User: What is the target, and where does the binder sit?

Advisor: The target is a MerR family transcriptional regulator from Deinococcus, possibly just one domain of it. The binder, a nanobody, sits across several helices and their neighboring loops. All structures and changes in binding described here are predicted, not measured.

User: The target sequence is: MQATAPHAPATLSIREAAETLGVTAHTLRYYERVGLLTGVPRDASTHRQYTPRELEMLRFLLRLRATGMPIRQMSTYVDLVRAGEHTLAERQALLAAHERAVVERIAQLQGDLQAVRQKLNVYATLAAPDLAAQKG

The starting nanobody is: QVQLQESGGGLVQAGGSLRLSCAASGITLSRYIAAWYRQTPGKQRERIAIILRNGLTLYVDSVKGRFTISRDDAKNTMYLQMNSLIPEDTAVYYCNLLAGYFFSNDDFWGRGTQVTVSS

Predicted complex (target, then binder):
Amino acid sequence: MQATAPHAPATLSIREAAETLGVTAHTLRYYERVGLLTGVPRDASTHRQYTPRELEMLRFLLRLRATGMPIRQMSTYVDLVRAGEHTLAERQALLAAHERAVVERIAQLQGDLQAVRQKLNVYATLAAPDLAAQKG
Amino acid sequence: QVQLQESGGGLVQAGGSLRLSCAASGITLSRYIAAWYRQTPGKQRERIAIILRNGLTLYVDSVKGRFTISRDDAKNTMYLQMNSLIPEDTAVYYCNLLAGYFFSNDDFWGRGTQVTVSS
Repeated sequence: MQATAPHAPATLSIREAAETLGVTAHTLRYYERVGLLTGVPRDASTHRQYTPRELEMLRFLLRLRATGMPIRQMSTYVDLVRAGEHTLAERQALLAAHERAVVERIAQLQGDLQAVRQKLNVYATLAAPDLAAQKG
Repeated sequence: QVQLQESGGGLVQAGGSLRLSCAASGITLSRYIAAWYRQTPGKQRERIAIILRNGLTLYVDSVKGRFTISRDDAKNTMYLQMNSLIPEDTAVYYCNLLAGYFFSNDDFWGRGTQVTVSS
């Protein structure tokens, strides 16, 4: 008998994939529903199986989402990847546009952080005006 | 049970036009990336046109400006409008849906329809 050992670590269920990626299974089901995990199987394929390569791509998609890429833009990116090598320029253009958007958002957040820091400084000054009087 | 059925092939004179159709059943066409391939005898099947789910289209150079892929969601049908045909366009044309996860090759294929362009 020469049955290969199960390669369960080579493919993962939706729950295992979610745990590995640090997200909920609901997040992955949402990605399926909106078409980011295209090729949704029929009834016989209700047990989704994720390979390591698919997990790598999904991890990247989660980063795109966390940095604010709209789902429809992520769907376009996935389509370009699946369409093959003729779309490399389009993929680069899409990611470059996203990069510029992320840089702009970082600059905005830095400005907002400055406003928060200024308010904290005001309150620290108001809360501690008598500390200088205690130096005696 | 997914089925793709091509129609509209045939014999046409050089310079002429044909419109191929690919009717889908058991599947919603617009939820998938769809493509037309063609194959001449003795050569590998070549993807010549592709339509993404958002409607963007891409073509190989040999057909740009002459062929147009489109989709009618209400009829669940994909089309290939072929204009200014030349004898080199003679081939079996296949419709295709990319159906697997990211890098999977779980595609659906039609049976093909012959296009013959006479000089």

How do they meet?

Advisor: Numbering runs sequentially along each chain, without an antibody scheme. The binder's CDR3 rests on a largely hydrophobic patch including target L37, M57, L61 and V78, while CDR1 and CDR2 gather around target D79. Each design is compared with the template, the best design so far.

User: What does R53K do?

Advisor: Binder R53, in CDR2, forms a salt bridge with target D79 and hydrogen bonds to the backbone of target G35. With lysine, predicted affinity is much lower, and no reliable pose emerges. Charge alone seems insufficient: arginine's longer, branched tip can probably serve both partners at once.

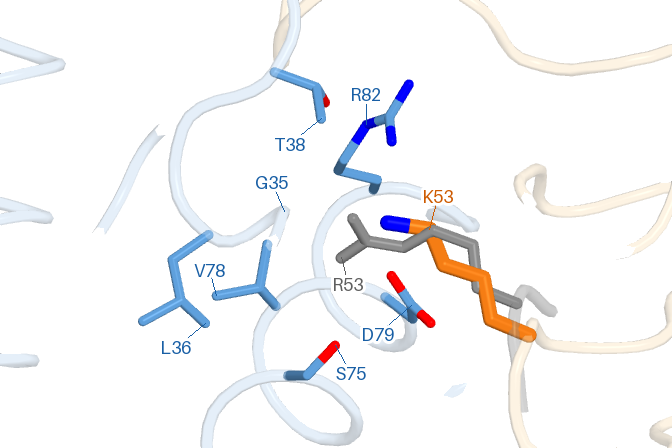
R53K near target G35 and D79, with the old side chain gray, the new one orange and target residues blue. Here and below, any dashes link polar atoms that lie close in one sampled model; the description keeps to bonds found in a majority of the models.

User: And L58V in the binder?

Advisor: This CDR2 leucine only grazes target T87 and E90. The design is a poorer predicted binder. Its placement is uncertain, and such light contacts hardly explain the loss.

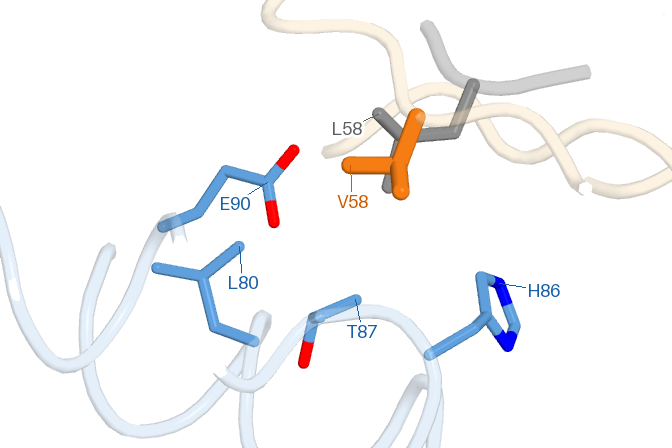
L58V beside target L80, T87 and E90.

User: What about Y101F?

Advisor: Binder Y101, in CDR3, hydrogen bonds to target R48 and packs against it and E54. Predicted affinity is higher, so this design becomes the template. The phenylalanine leaves R48 and nestles among target L37, G39, V40, P41 and Y50, still touching E54. Losing the hydroxyl probably lets the ring settle into this less polar niche.

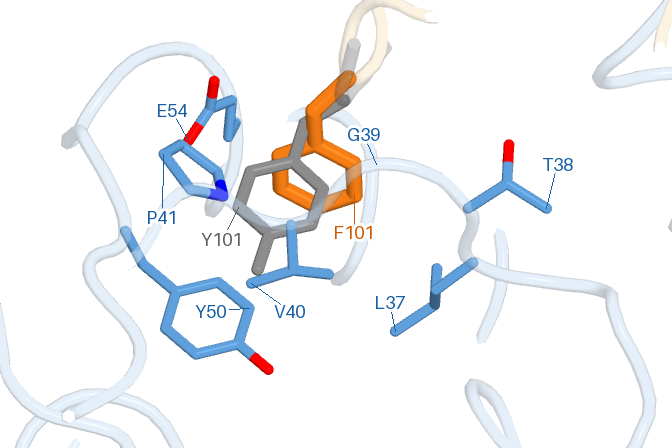
Y101F among target L37, V40, P41, Y50 and E54.

User: How does G100D fare?

Advisor: The backbone of binder G100, in CDR3, hydrogen bonds to target R82. Aspartate makes a far poorer predicted binder, with no dependable pose. Despite the positive charge nearby, the loop may need glycine's small size or backbone freedom.

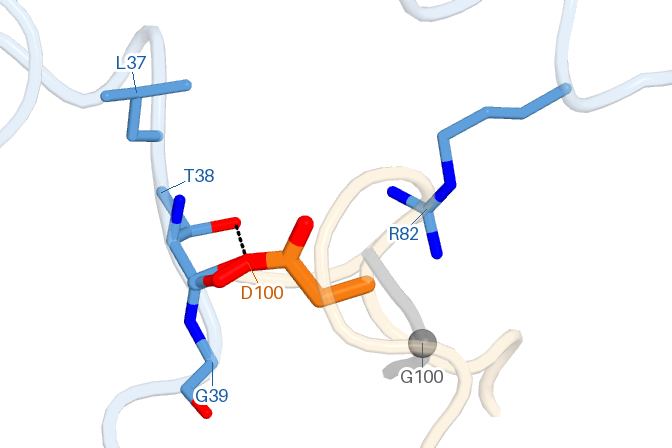
G100D near target L37, T38 and R82.

User: What happens with R53T?

Advisor: The binder's arginine links target G35 and D79. Predicted affinity is far lower with threonine, and the complex cannot be modelled confidently. A short, neutral side chain presumably cannot span that gap, and it offers no salt bridge.

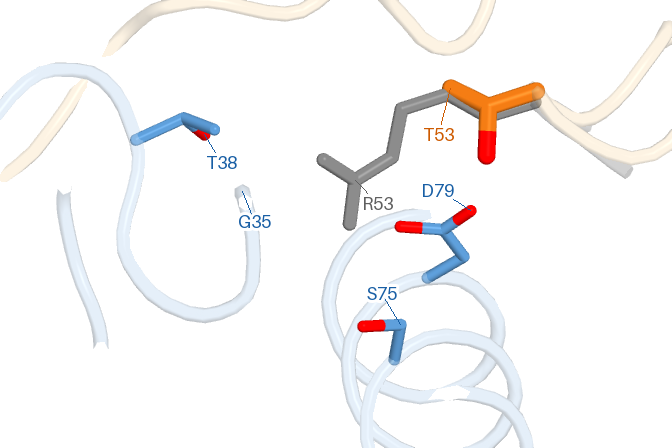
R53T laid onto the template's pose, near target G35 and D79.

User: And F102W?

Advisor: Binder F102, in CDR3, packs against target L37, E54, M57, L58, L61 and V78. Predicted affinity is essentially unchanged, and the template keeps phenylalanine. Tryptophan retains those contacts and adds a hydrogen bond to the backbone of target L36, while binder F103 gains contact with target E54. The pocket apparently accepts a larger ring without rewarding it.

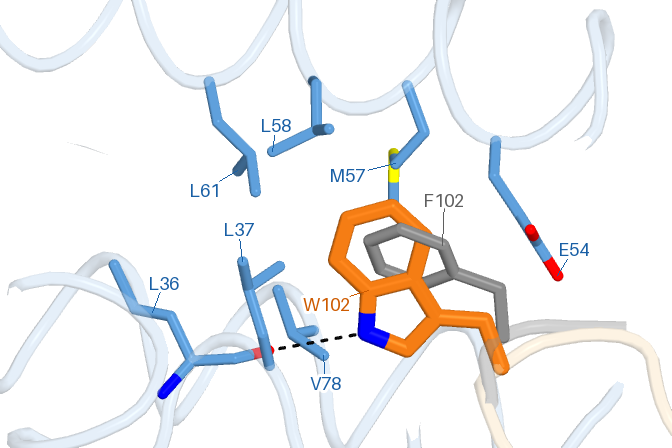
F102W among target L36, L37, M57, L61 and V78.

User: What about R53F with L58N?

Advisor: Binder R53 holds target G35 and D79, and binder L58 rests on target T87 and E90. The pair gives a poorer predicted binder. The nanobody adopts a different pose, with F53 on target T20, L21 and R59, and N58 hydrogen bonding to the backbone of target A8. Losing the arginine may release the original pose, though the two effects cannot be separated.

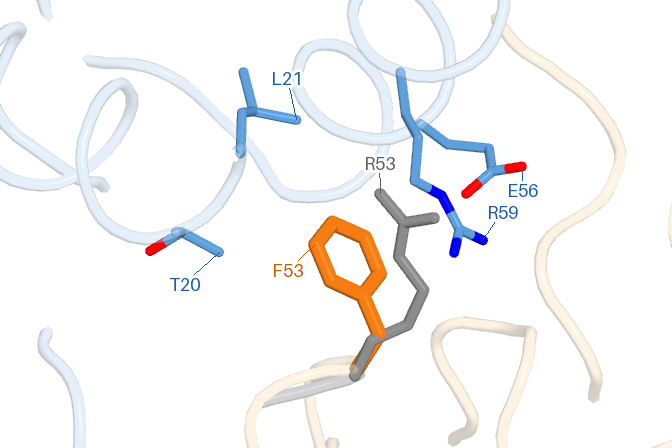
R53F with the template overlaid, near target T20, L21 and R59.

User: What does L52Y do?

Advisor: Binder L52, in CDR2, lies against target D79 and L80. Tyrosine leaves predicted affinity much lower and the pose unresolved. Its ring is plausibly too bulky for this spot against the helix.

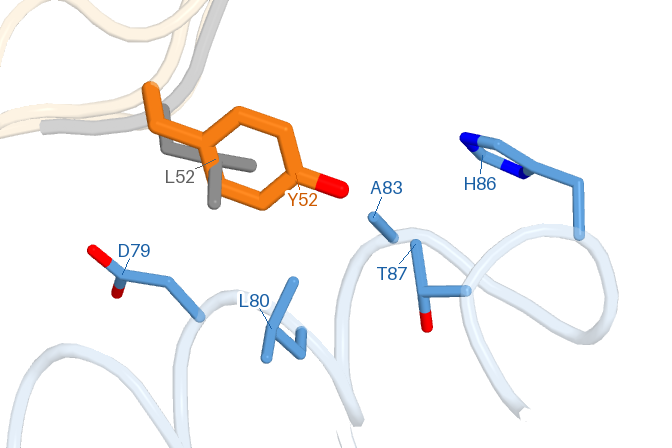
L52Y beside target D79, L80 and A83.

User: And I33D together with L98W?

Advisor: Binder I33, in CDR1, packs on target D79 and R82. Binder L98, in CDR3, packs on that same arginine and hydrogen bonds to it through the backbone. This is a much poorer predicted binder, lacking a trustworthy pose. Aspartate could repel target D79, tryptophan could crowd target R82, or both.

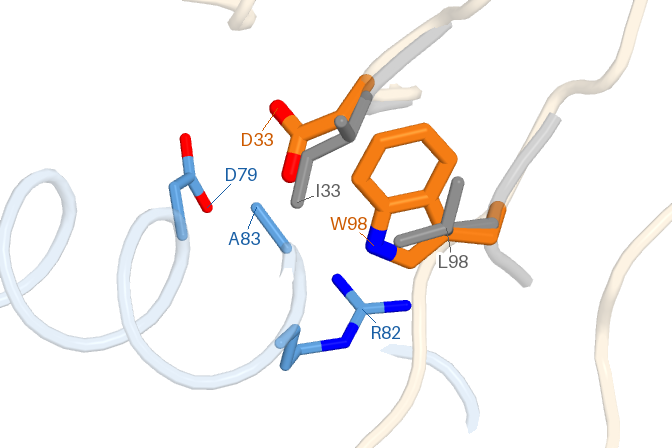
I33D and L98W laid onto the template's pose, near target D79, R82 and A83.

User: How about L56M with N105K?

Advisor: Binder L56, in CDR2, just brushes target L80, and binder N105, in CDR3, has no lasting target contact. Predicted affinity is higher, and both substitutions enter the template. Methionine still only skims L80, and lysine finds no steady partner. The contacts do not explain the gain, and neither substitution can be credited alone.

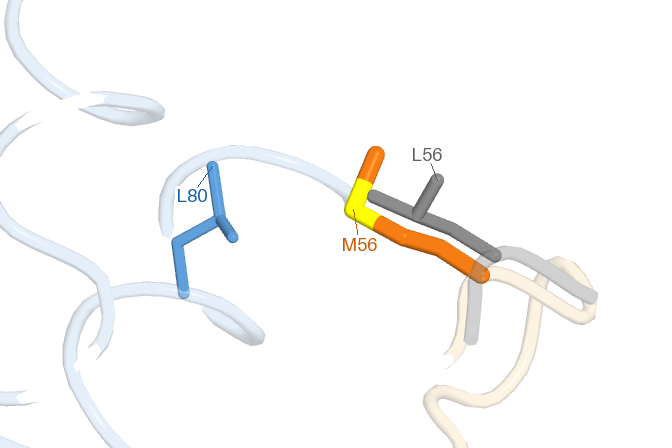
L56M beside target L80.

User: What does I33P do?

Advisor: The binder's isoleucine sits against target D79 and R82. Proline gives a better predicted binder and is carried forward. It touches only D79, but binder Y32 and G100 now engage target T38, and the F102 backbone hydrogen bonds to target R82. That arginine loses its bond to the binder's L98 backbone and no longer sits close to the like-charged binder R53. A compact, rigid residue may help the surrounding loops seat themselves.

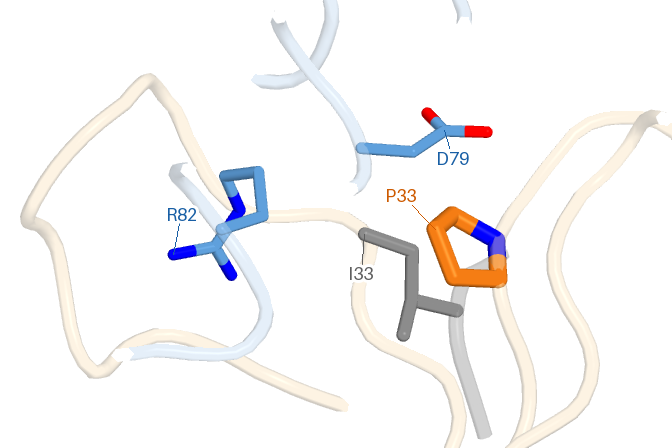
I33P beside target D79 and R82.

User: And P33S?

Advisor: Binder P33 packs on target D79. With serine, predicted affinity is lower. Serine hardly reaches D79, and binder F101 slips off target G39, V40 and P41 toward R48. Smallness alone seems inadequate, so proline's rigidity or nonpolar ring probably matters.

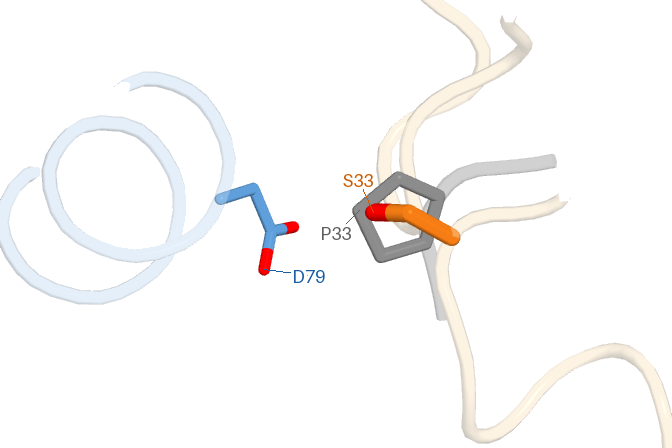
P33S beside target D79.

User: What about N54L with F101I?

Advisor: Binder N54, in CDR2, hydrogen bonds to target T76, while binder F101 fills the niche around target V40 and Y50. The result is a poorer predicted binder. Leucine trades the hydrogen bond for packing on target R72. Isoleucine keeps a backbone bond to target T38 but packs only on L37 and R48. Either the lost bond or the emptier niche could be responsible.

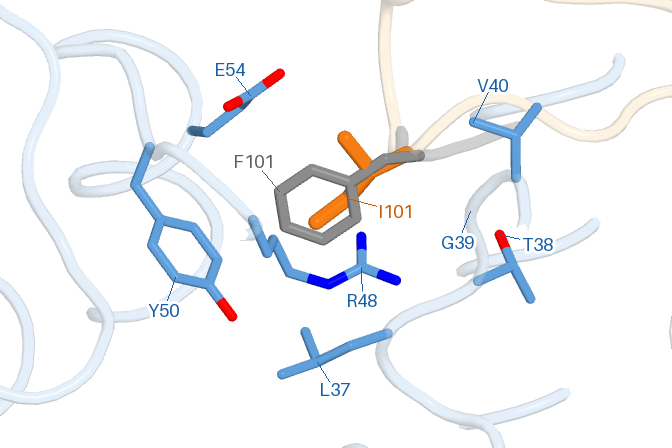
F101I near target L37, T38, V40, R48 and Y50.

User: And L52I with R53A?

Advisor: Binder L52 touches target D79 and L80, and binder R53 bridges target G35 and D79. Predicted affinity is far lower. Isoleucine preserves the packing, but alanine retains only a backbone bond to D79, and CDR3 loses bonds to target T38 and R82. Given the other substitutions at binder position 53, the missing arginine is the likelier cause.

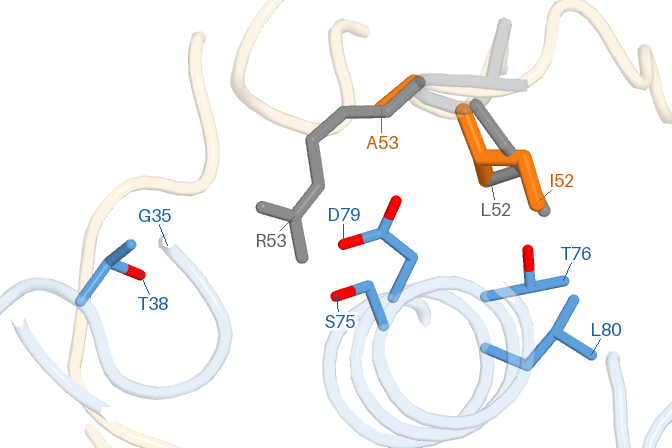
L52I and R53A near target G35, D79 and L80.

User: How does F101E fare?

Advisor: The binder's ring packs on target L37 through P41, plus Y50 and E54. Glutamate makes a much poorer predicted binder, with no convincing pose. It would probably bury a negative charge in a mostly nonpolar niche, next to the acidic target E54.

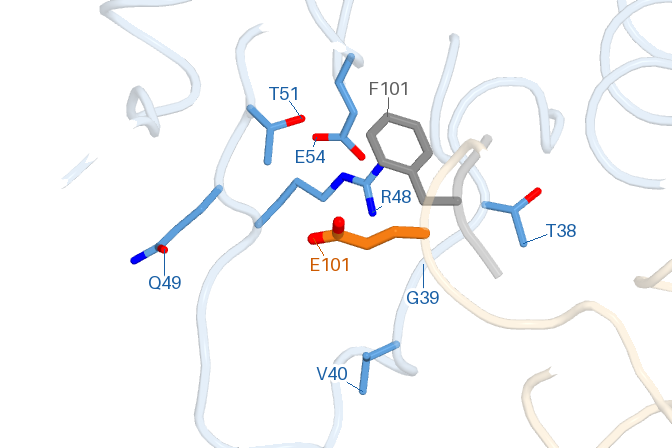
F101E near target T38, V40, R48 and E54.

User: What about L98F with S104G?

Advisor: Binder L98 packs on target R82 and A83, and the backbone of binder S104, also in CDR3, hydrogen bonds to that arginine. Predicted affinity is lower. Phenylalanine keeps the packing, but glycine makes no stable contact, and the bonds from binder G100 to target T38 and binder F102 to target R82 disappear. Added bulk or added flexibility may unsettle the loop.

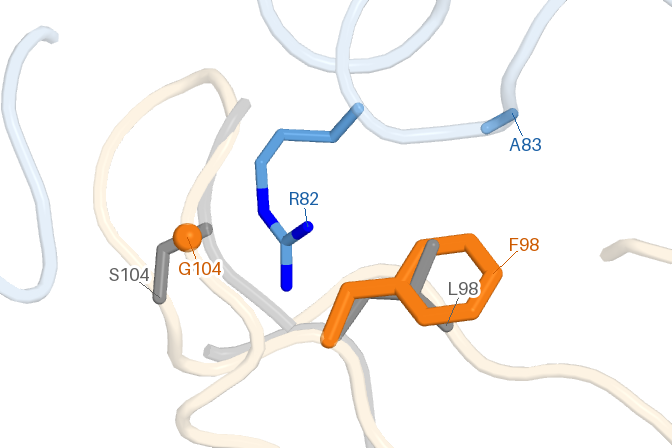
L98F and S104G beside target R82 and A83.

User: Which design is best overall?

Advisor: The template carrying I33P, L56M, Y101F and N105K. It is a far better predicted binder than the start, with a confidently modelled interface.

Its sequence is: QVQLQESGGGLVQAGGSLRLSCAASGITLSRYPAAWYRQTPGKQRERIAIILRNGMTLYVDSVKGRFTISRDDAKNTMYLQMNSLIPEDTAVYYCNLLAGFFFSKDDFWGRGTQVTVSS

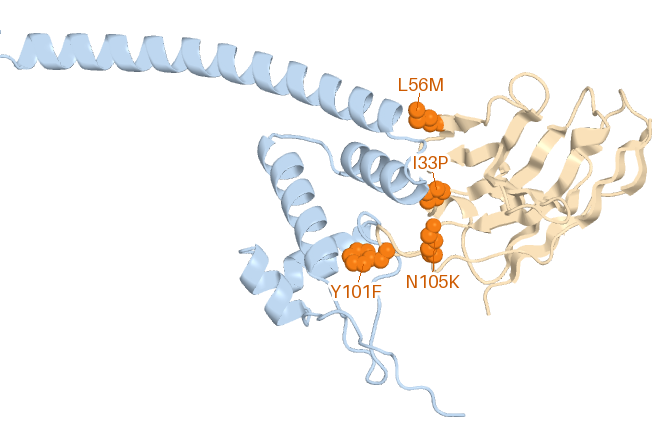
The final complex, with the target pale blue, the binder pale orange and side chains that differ from the start as orange spheres.

User: What does this target want from a binder?

Advisor: The predictions favor aromatic rings in CDR3: F101 in the niche by target V40 and Y50, and phenylalanine or tryptophan at 102 against target L37, L61 and V78. Binder F103, never varied, covers target M57 and V81. Around target D79, they favor arginine at binder position 53, leucine at 52 and proline at 33. Target R82 is held by CDR3 backbone bonds and a salt bridge from binder D107, with glycine preferred at 100. Binder L58 is also worth keeping, as are N54, L98 and S104, though those were changed only in pairs.

The predictions argue against replacing binder R53, even with lysine, against tyrosine at 52 or serine at 33, and against acidic side chains at 100 or 101.